Designing a nanobody against a MerR-type protein

The surface this nanobody covers is mostly helical, with hydrophobic side chains lying among acidic and other polar ones. It belongs to an HTH merR-type domain-containing protein from Bacillales, and the sequence shown may be a single domain.

Target: MRIGEFVTLLHTTKDTVRHYEDLNLIVPTRINNRKEYSEKEILDFQVIIELKEMGLSLKDIQLLFELKGLLGCGDKKLIDEVVAKLTNHADSLLLEEENIRNRRIQLQKKLSEIKKLL

Starting nanobody: QVQLQESGGGLVQPGSSLRLSCAASGFDIIFYDLHWVRQAPGKGPEWVSIIRFDPGSTNYATSVKGRFSISRDNPSKTLYLQMNSLRPEDSAVYYCARPSPLLLQLIPNPNPQGYRGQGTQVTVSS

Here is the predicted structure of the unmutated complex.
Amino acid sequence: MRIGEFVTLLHTTKDTVRHYEDLNLIVPTRINNRKEYSEKEILDFQVIIELKEMGLSLKDIQLLFELKGLLGCGDKKLIDEVVAKLTNHADSLLLEEENIRNRRIQLQKKLSEIKKLL
Amino acid sequence: QVQLQESGGGLVQPGSSLRLSCAASGFDIIFYDLHWVRQAPGKGPEWVSIIRFDPGSTNYATSVKGRFSISRDNPSKTLYLQMNSLRPEDSAVYYCARPSPLLLQLIPNPNPQGYRGQGTQVTVSS
């Protein structure tokens, strides 16, 4: 399919897709000197969206896609690197969760003090 | 956060019909293939049906073909399973599932994996 159909299908923009092409995250084939987007590019876009939903940066996503290109689907080293990246990200989210929890506790203490004035 | 919530299960007699619903939140279902999977007590998960995100084609396990119908309502972010001519062997916990594109890229022959709900119990007994 051409880029117009591709962006409509994925509910995105031409600018977003071209940005991912510049980052080598989306690599369409060329047929008759025109870019063609296929099921591979759809899956690659969906992987980008899933990783962004988990809070990974585009730089981290680029690294994982580069490793996939070198190692191939199902390679244990690729799986190990994905596990390492996601584990580190989960640890960072845990620290953020603890910080949010501490802020909530402090707010609840202040609220309790203020309620005594009623 | 990606969430799926199944409903519509119950206790019914053989030959009855049920319609299961799956409410999705935290994502837009228009981007994904969606599945129904079931698990009977003491058995592993069994794939039941798929509906593709585009062009919306469907497929079914041989054991349910002709009796079950999968559908989706993209505006309401809801997946359905219409189950007709229910049999005792259809008794199971039914889950809707959204595959993980990441796992599809990592595993050459994946089972339907990724996000699923808590399930809804279907019991078919006389």

All structures and binding outcomes here are computed predictions, not measurements. Numbering is sequential along each chain, without an antibody scheme. Mutations are always in the nanobody, whose binding loops are CDR1, CDR2 and CDR3, and target residues are marked as such. Each candidate is compared with the parent, the best design so far. The first parent is the starting nanobody, which cannot be placed reliably on the target.

What does Y32N+L106H do in CDR1 and CDR3?

Prediction: The pair is computed to be unfavorable, and the parent stays. Both mutations trade hydrophobic surface for polar groups, but neither design has a dependable pose, so contacts cannot explain the result.

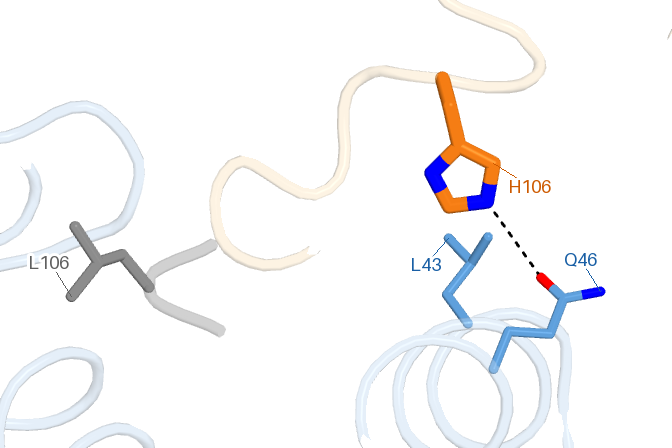
L106H near target L43 and Q46, with the old binder laid onto the new pose, the old side chain gray, the new one orange and target residues blue. Here and below, any dashes link polar atoms that lie close in one sampled model; the text follows the consensus of the predictions, so the two can differ.

What about Q105W in CDR3?

Prediction: This mutation is computed to be favorable and enters the parent. The nanobody now has a well-defined pose. W105 rests against target L43, V47, L64, F65 and K68, hydrogen-bonds to target D44, and uses its backbone to bond to target K68. Tryptophan probably suits this patch by offering both a broad hydrophobic ring and an NH donor.

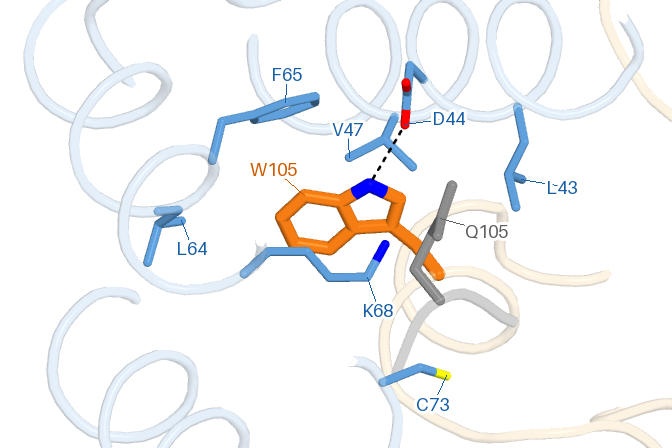
Q105W among target L43, D44, V47, L64, F65 and K68.

How does F31Y+D54N, in CDR1 and CDR2, fare?

Prediction: Computed to be favorable, it becomes the parent. F31 lay against target L10 and H11; Y31 meets target L10, F45 and I49 and adds a hydrogen bond to the backbone of target H11. N54 only grazes target L9, where D54 packed, and nanobody F53 leaves target Q46. The new hydroxyl may explain the gain, though neither mutation is tested alone.

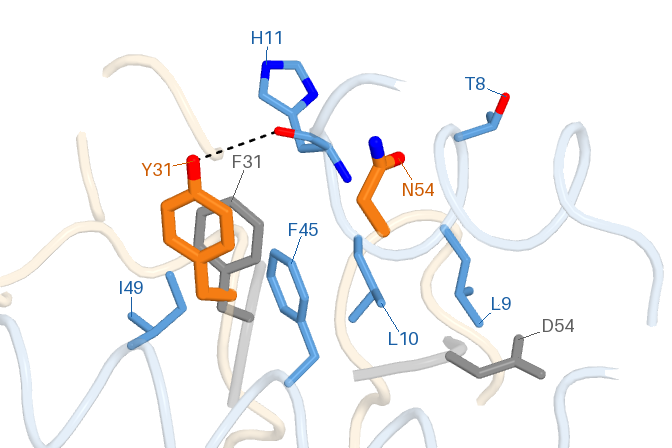
F31Y+D54N beside target L9, L10, H11, F45 and I49.

What happens with P101G in CDR3?

Prediction: The change is computed to be strongly unfavorable and is dropped. P101 sits against target Q46, V47 and E50, whereas with glycine the nanobody has no reliable placement. Proline likely supplies both packing and a stiff backbone that shapes the loop.

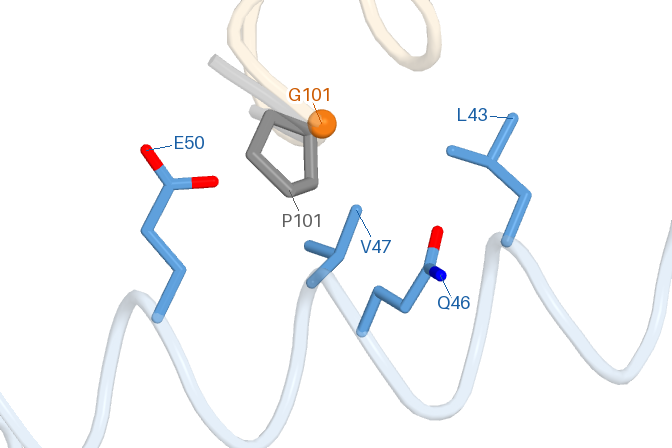
P101G facing target L43, Q46, V47 and E50.

How about D28G+P108G+G114D, in CDR1 and CDR3?

Prediction: This candidate is computed to be unfavorable and is set aside. Position 28 still skims target E53, position 114 has no lasting contact, and G108 loses most of proline's packing on target C73. Nanobody F53 regains target Q46, but salt bridges from nanobody R52 to target E39 and nanobody R98 to target E53 disappear, which may contribute to the loss.

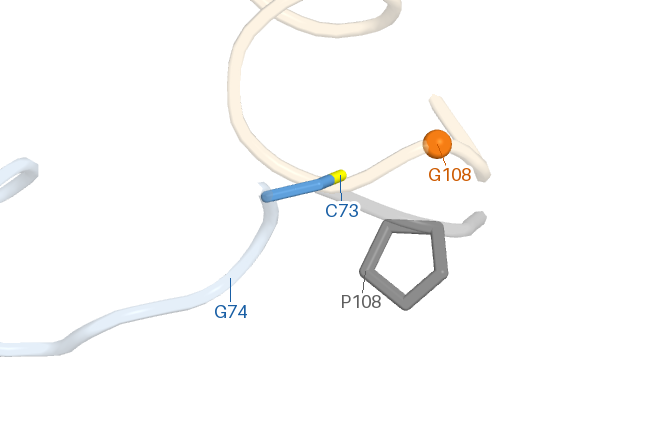
P108G next to target C73 and G74.

And D28G+P108G, with position 114 left alone?

Prediction: It too is computed to be unfavorable, so the parent stands, and G114D is not needed for a loss. G28 drifts from target E53, G108 only brushes target C73, and nanobody P101 loses target E50, although nanobody F53 again reaches target Q46. The glycines may loosen the loops, but their effects cannot be separated.

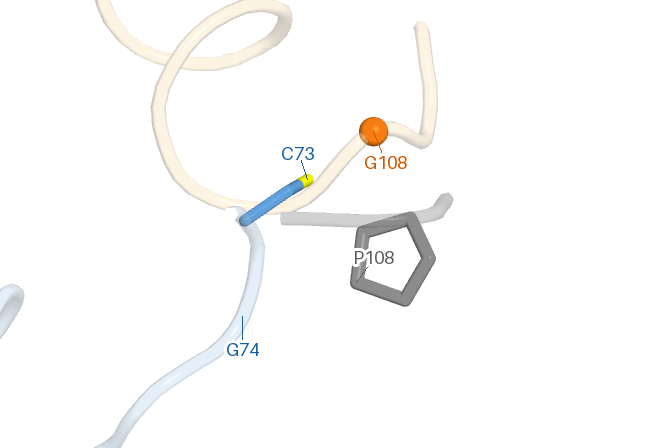
P108G with target C73 and G74 alongside.

What comes of L104H+P108G in CDR3?

Prediction: Together they are computed to be favorable, and both carry forward. H104 packs against target L43 as leucine did, while G108 again weakens contact with target C73. These contacts do not explain the gain, but P108G is evidently tolerable in this combination.

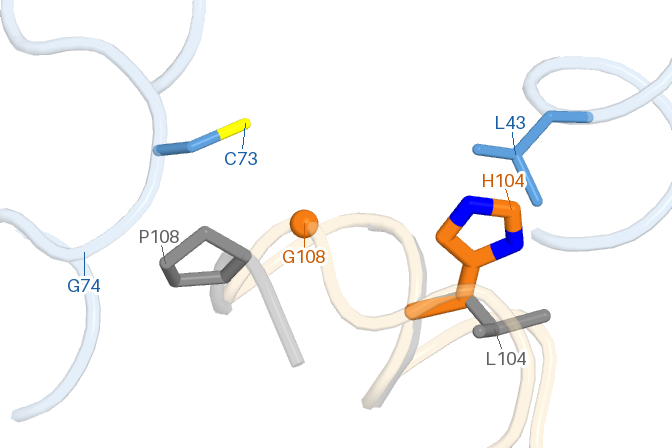
L104H+P108G near target L43, C73 and G74.

How does P55G+S57K+I107T, in CDR2 and CDR3, compare?

Prediction: The trio is computed to be favorable and becomes the parent. Positions 55 and 57 make no consistent target contact before or after. T107 keeps isoleucine's light touch on target C73 and G74 but not on target I79. The cause is unclear, though loop shape or charge could matter.

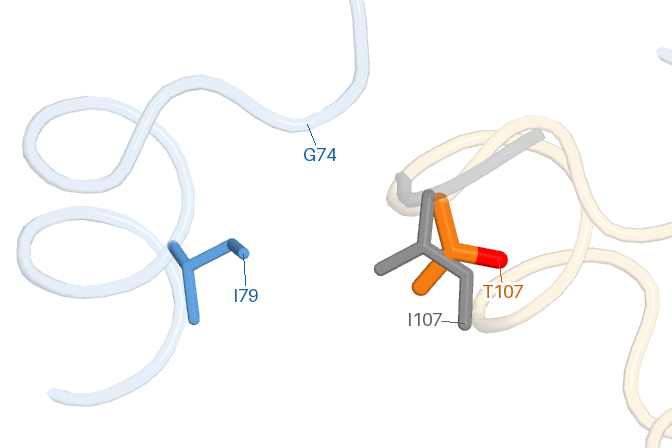
I107T beside target G74 and I79.

What does F27R+Y31H+N54T do in CDR1 and CDR2?

Prediction: It is computed to be unfavorable and is not kept. Position 27 still grazes target E53, and position 54 still rests on target L9. H31 packs against target F45 and I49 and bonds to the backbone of target L10, but gives up tyrosine's packing on target L10 and H11 and its bond to the latter. The smaller ring may fill this site less well, though the other mutations could contribute.

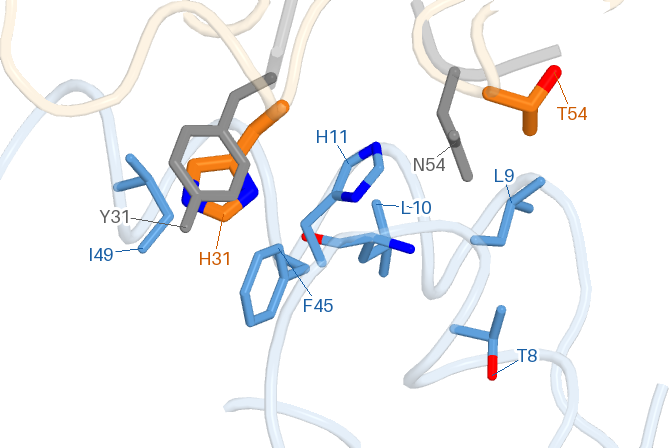
Y31H+N54T among target L9, L10, H11, F45 and I49.

What is the effect of L34M in CDR1?

Prediction: The swap is computed to be roughly neutral, and the parent keeps leucine. Neither side chain engages the target steadily, and both are hydrophobic and similar in size.

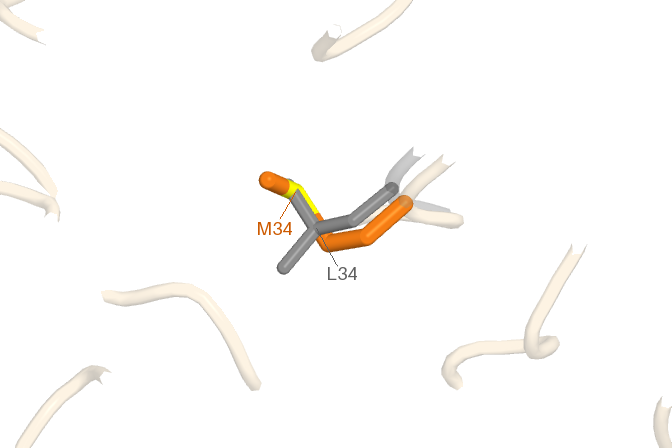
L34M, with no target residue close enough to draw.

What about P99G+Q113M+G114D, all in CDR3?

Prediction: Computed to be favorable, all three join the parent. Positions 99 and 113 stay off the target, and D114 brings a negative charge near target E50, normally a liability. Nanobody R98 also loses its salt bridge to target E53. However, CDR1 gains contacts: the D28 backbone bonds to target E53, Y31 bonds to the backbone of target L10, and Y32 settles against target E50. The benefit may therefore be indirect, through a reseating of the loops.

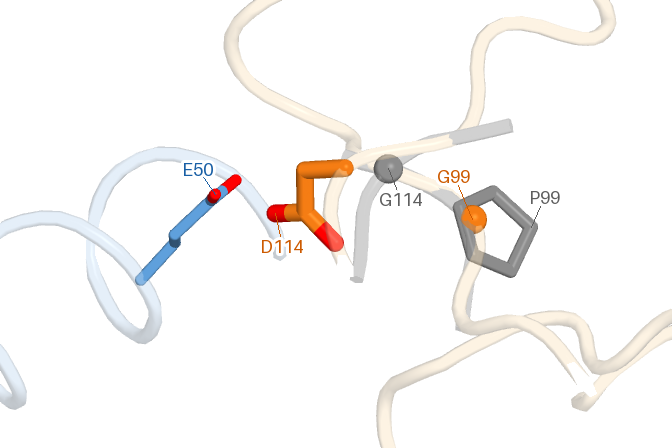
P99G+G114D shown with target E50.

How does F27Y+S100H, in CDR1 and CDR3, turn out?

Prediction: This pair is computed to be strongly unfavorable and is discarded. H100 loses serine's hydrogen bond to target E50, and Y27 loses a faint contact with target E53. Nanobody D28 and Y32 also lose contacts with target E53, and nanobody P101 leaves target V47. Regained bonds to target E39 and K68 do not compensate. Histidine may be too bulky here, though F27Y could share the blame.

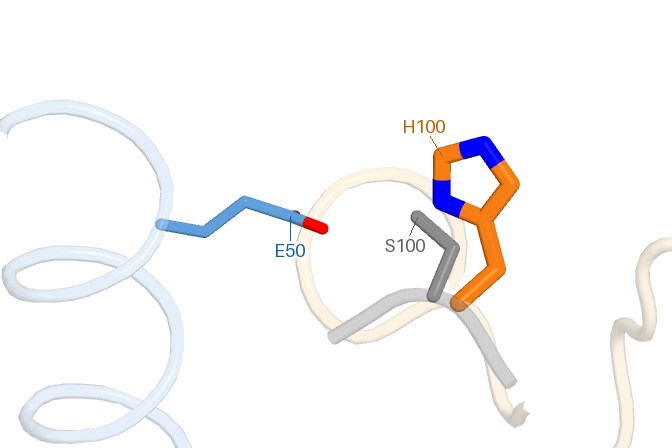
S100H near target E50.

What follows from F53Y+L102K in CDR2 and CDR3?

Prediction: The candidate is computed to be unfavorable, leaving the parent unchanged. Y53 keeps target I42 and Q46 but exchanges target L10 for L9, which nanobody N54 stops packing against. K102 retains leucine's contacts, adds packing on target E50 and M54, and forms a salt bridge with target E50. Stripping water from the new polar groups may cost more than these contacts return.

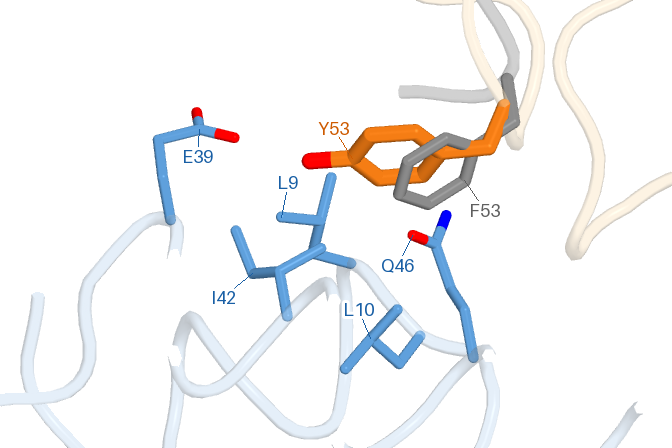
F53Y among target L9, L10, E39, I42 and Q46.

And I30H+W105M, in CDR1 and CDR3?

Prediction: The combination is computed to be about neutral and is not adopted. H30 rests on target H11 as isoleucine did. M105 keeps target V47 and K68 but loses target L43, L64 and F65 and the bond to target D44. Gains elsewhere may offset this, as nanobody R52 pairs with target E39 and nanobody L106 reaches target I79.

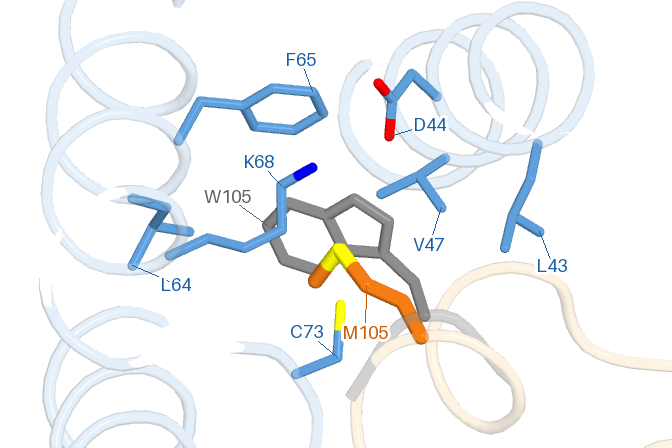
W105M with target L43, D44, V47, L64, F65 and K68.

How does L102R+H104L+D114K in CDR3 fare?

Prediction: It is computed to be strongly unfavorable, and the parent stays. R102 forms a salt bridge with target E50 but loses leucine's packing on target L51. L104 still meets target L43, and K114 removes the like-charge pairing with target E50 without making a contact. Nanobody R52 gains a bridge to target E39, while nanobody D28 loses its bond to target E53. Position 102 may prefer a hydrophobic side chain, but the other mutations also alter residues from favorable candidates.

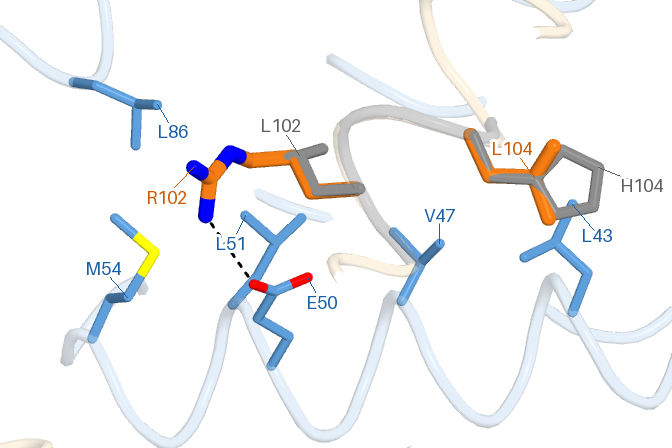
L102R+H104L near target L43, V47, E50, L51 and M54.

What does R52S+P112A do in CDR2 and CDR3?

Prediction: The pair is computed to be favorable and is kept. Neither position holds a steady target contact before or after. Nanobody K57 gains a salt bridge to target E39 and nanobody L106 packs against target I79, while nanobody D28 and F53 release target E53 and Q46, respectively. Removing arginine may make room for K57, although P112A could also contribute.

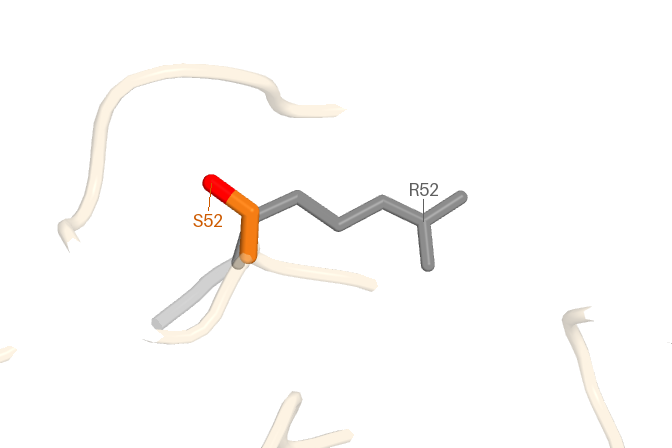
R52S, with no target residue near enough to show.

This candidate is the best overall and is computed to be far more favorable than the start, with a confidently modelled interface. It carries F31Y+R52S+D54N+P55G+S57K+P99G+L104H+Q105W+I107T+P108G+P112A+Q113M+G114D.

Final nanobody: QVQLQESGGGLVQPGSSLRLSCAASGFDIIYYDLHWVRQAPGKGPEWVSIISFNGGKTNYATSVKGRFSISRDNPSKTLYLQMNSLRPEDSAVYYCARGSPLLHWLTGNPNAMDYRGQGTQVTVSS

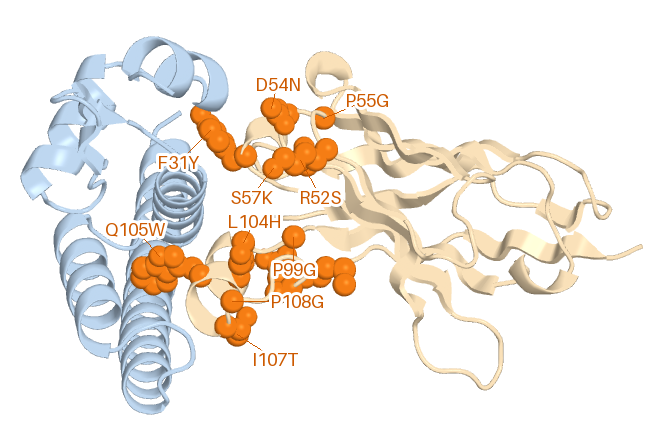
The whole final complex, with the target pale blue, the nanobody pale orange and side chains that differ from the start as orange spheres.

What does this target want from a binder?

The predictions favor a CDR3 that covers the target's hydrophobic surface: proline at 101 against target Q46 and V47, leucine at 102 on target L51, and leucine at 106 on target L78, I79 and V82. Position 105 suits a large hydrophobic residue, with tryptophan beating glutamine and methionine tolerated alongside I30H. Only positions 101 and 105 among these are tested by single mutations.

In the other loops, the predictions favor aromatic packing near target L10, from tyrosine at 31 and phenylalanine at 53. Polar partners meet the acidic residues: nanobody S100 bonds to target E50, nanobody Y32 to target E53, nanobody R98 to both, and nanobody K57 to target E39.

They disfavor glycine at 101 and, less certainly because the mutations come in groups, histidine at 31 or 100, glycine at 28 and a positive charge at 102. An added salt bridge does not by itself ensure better predicted binding.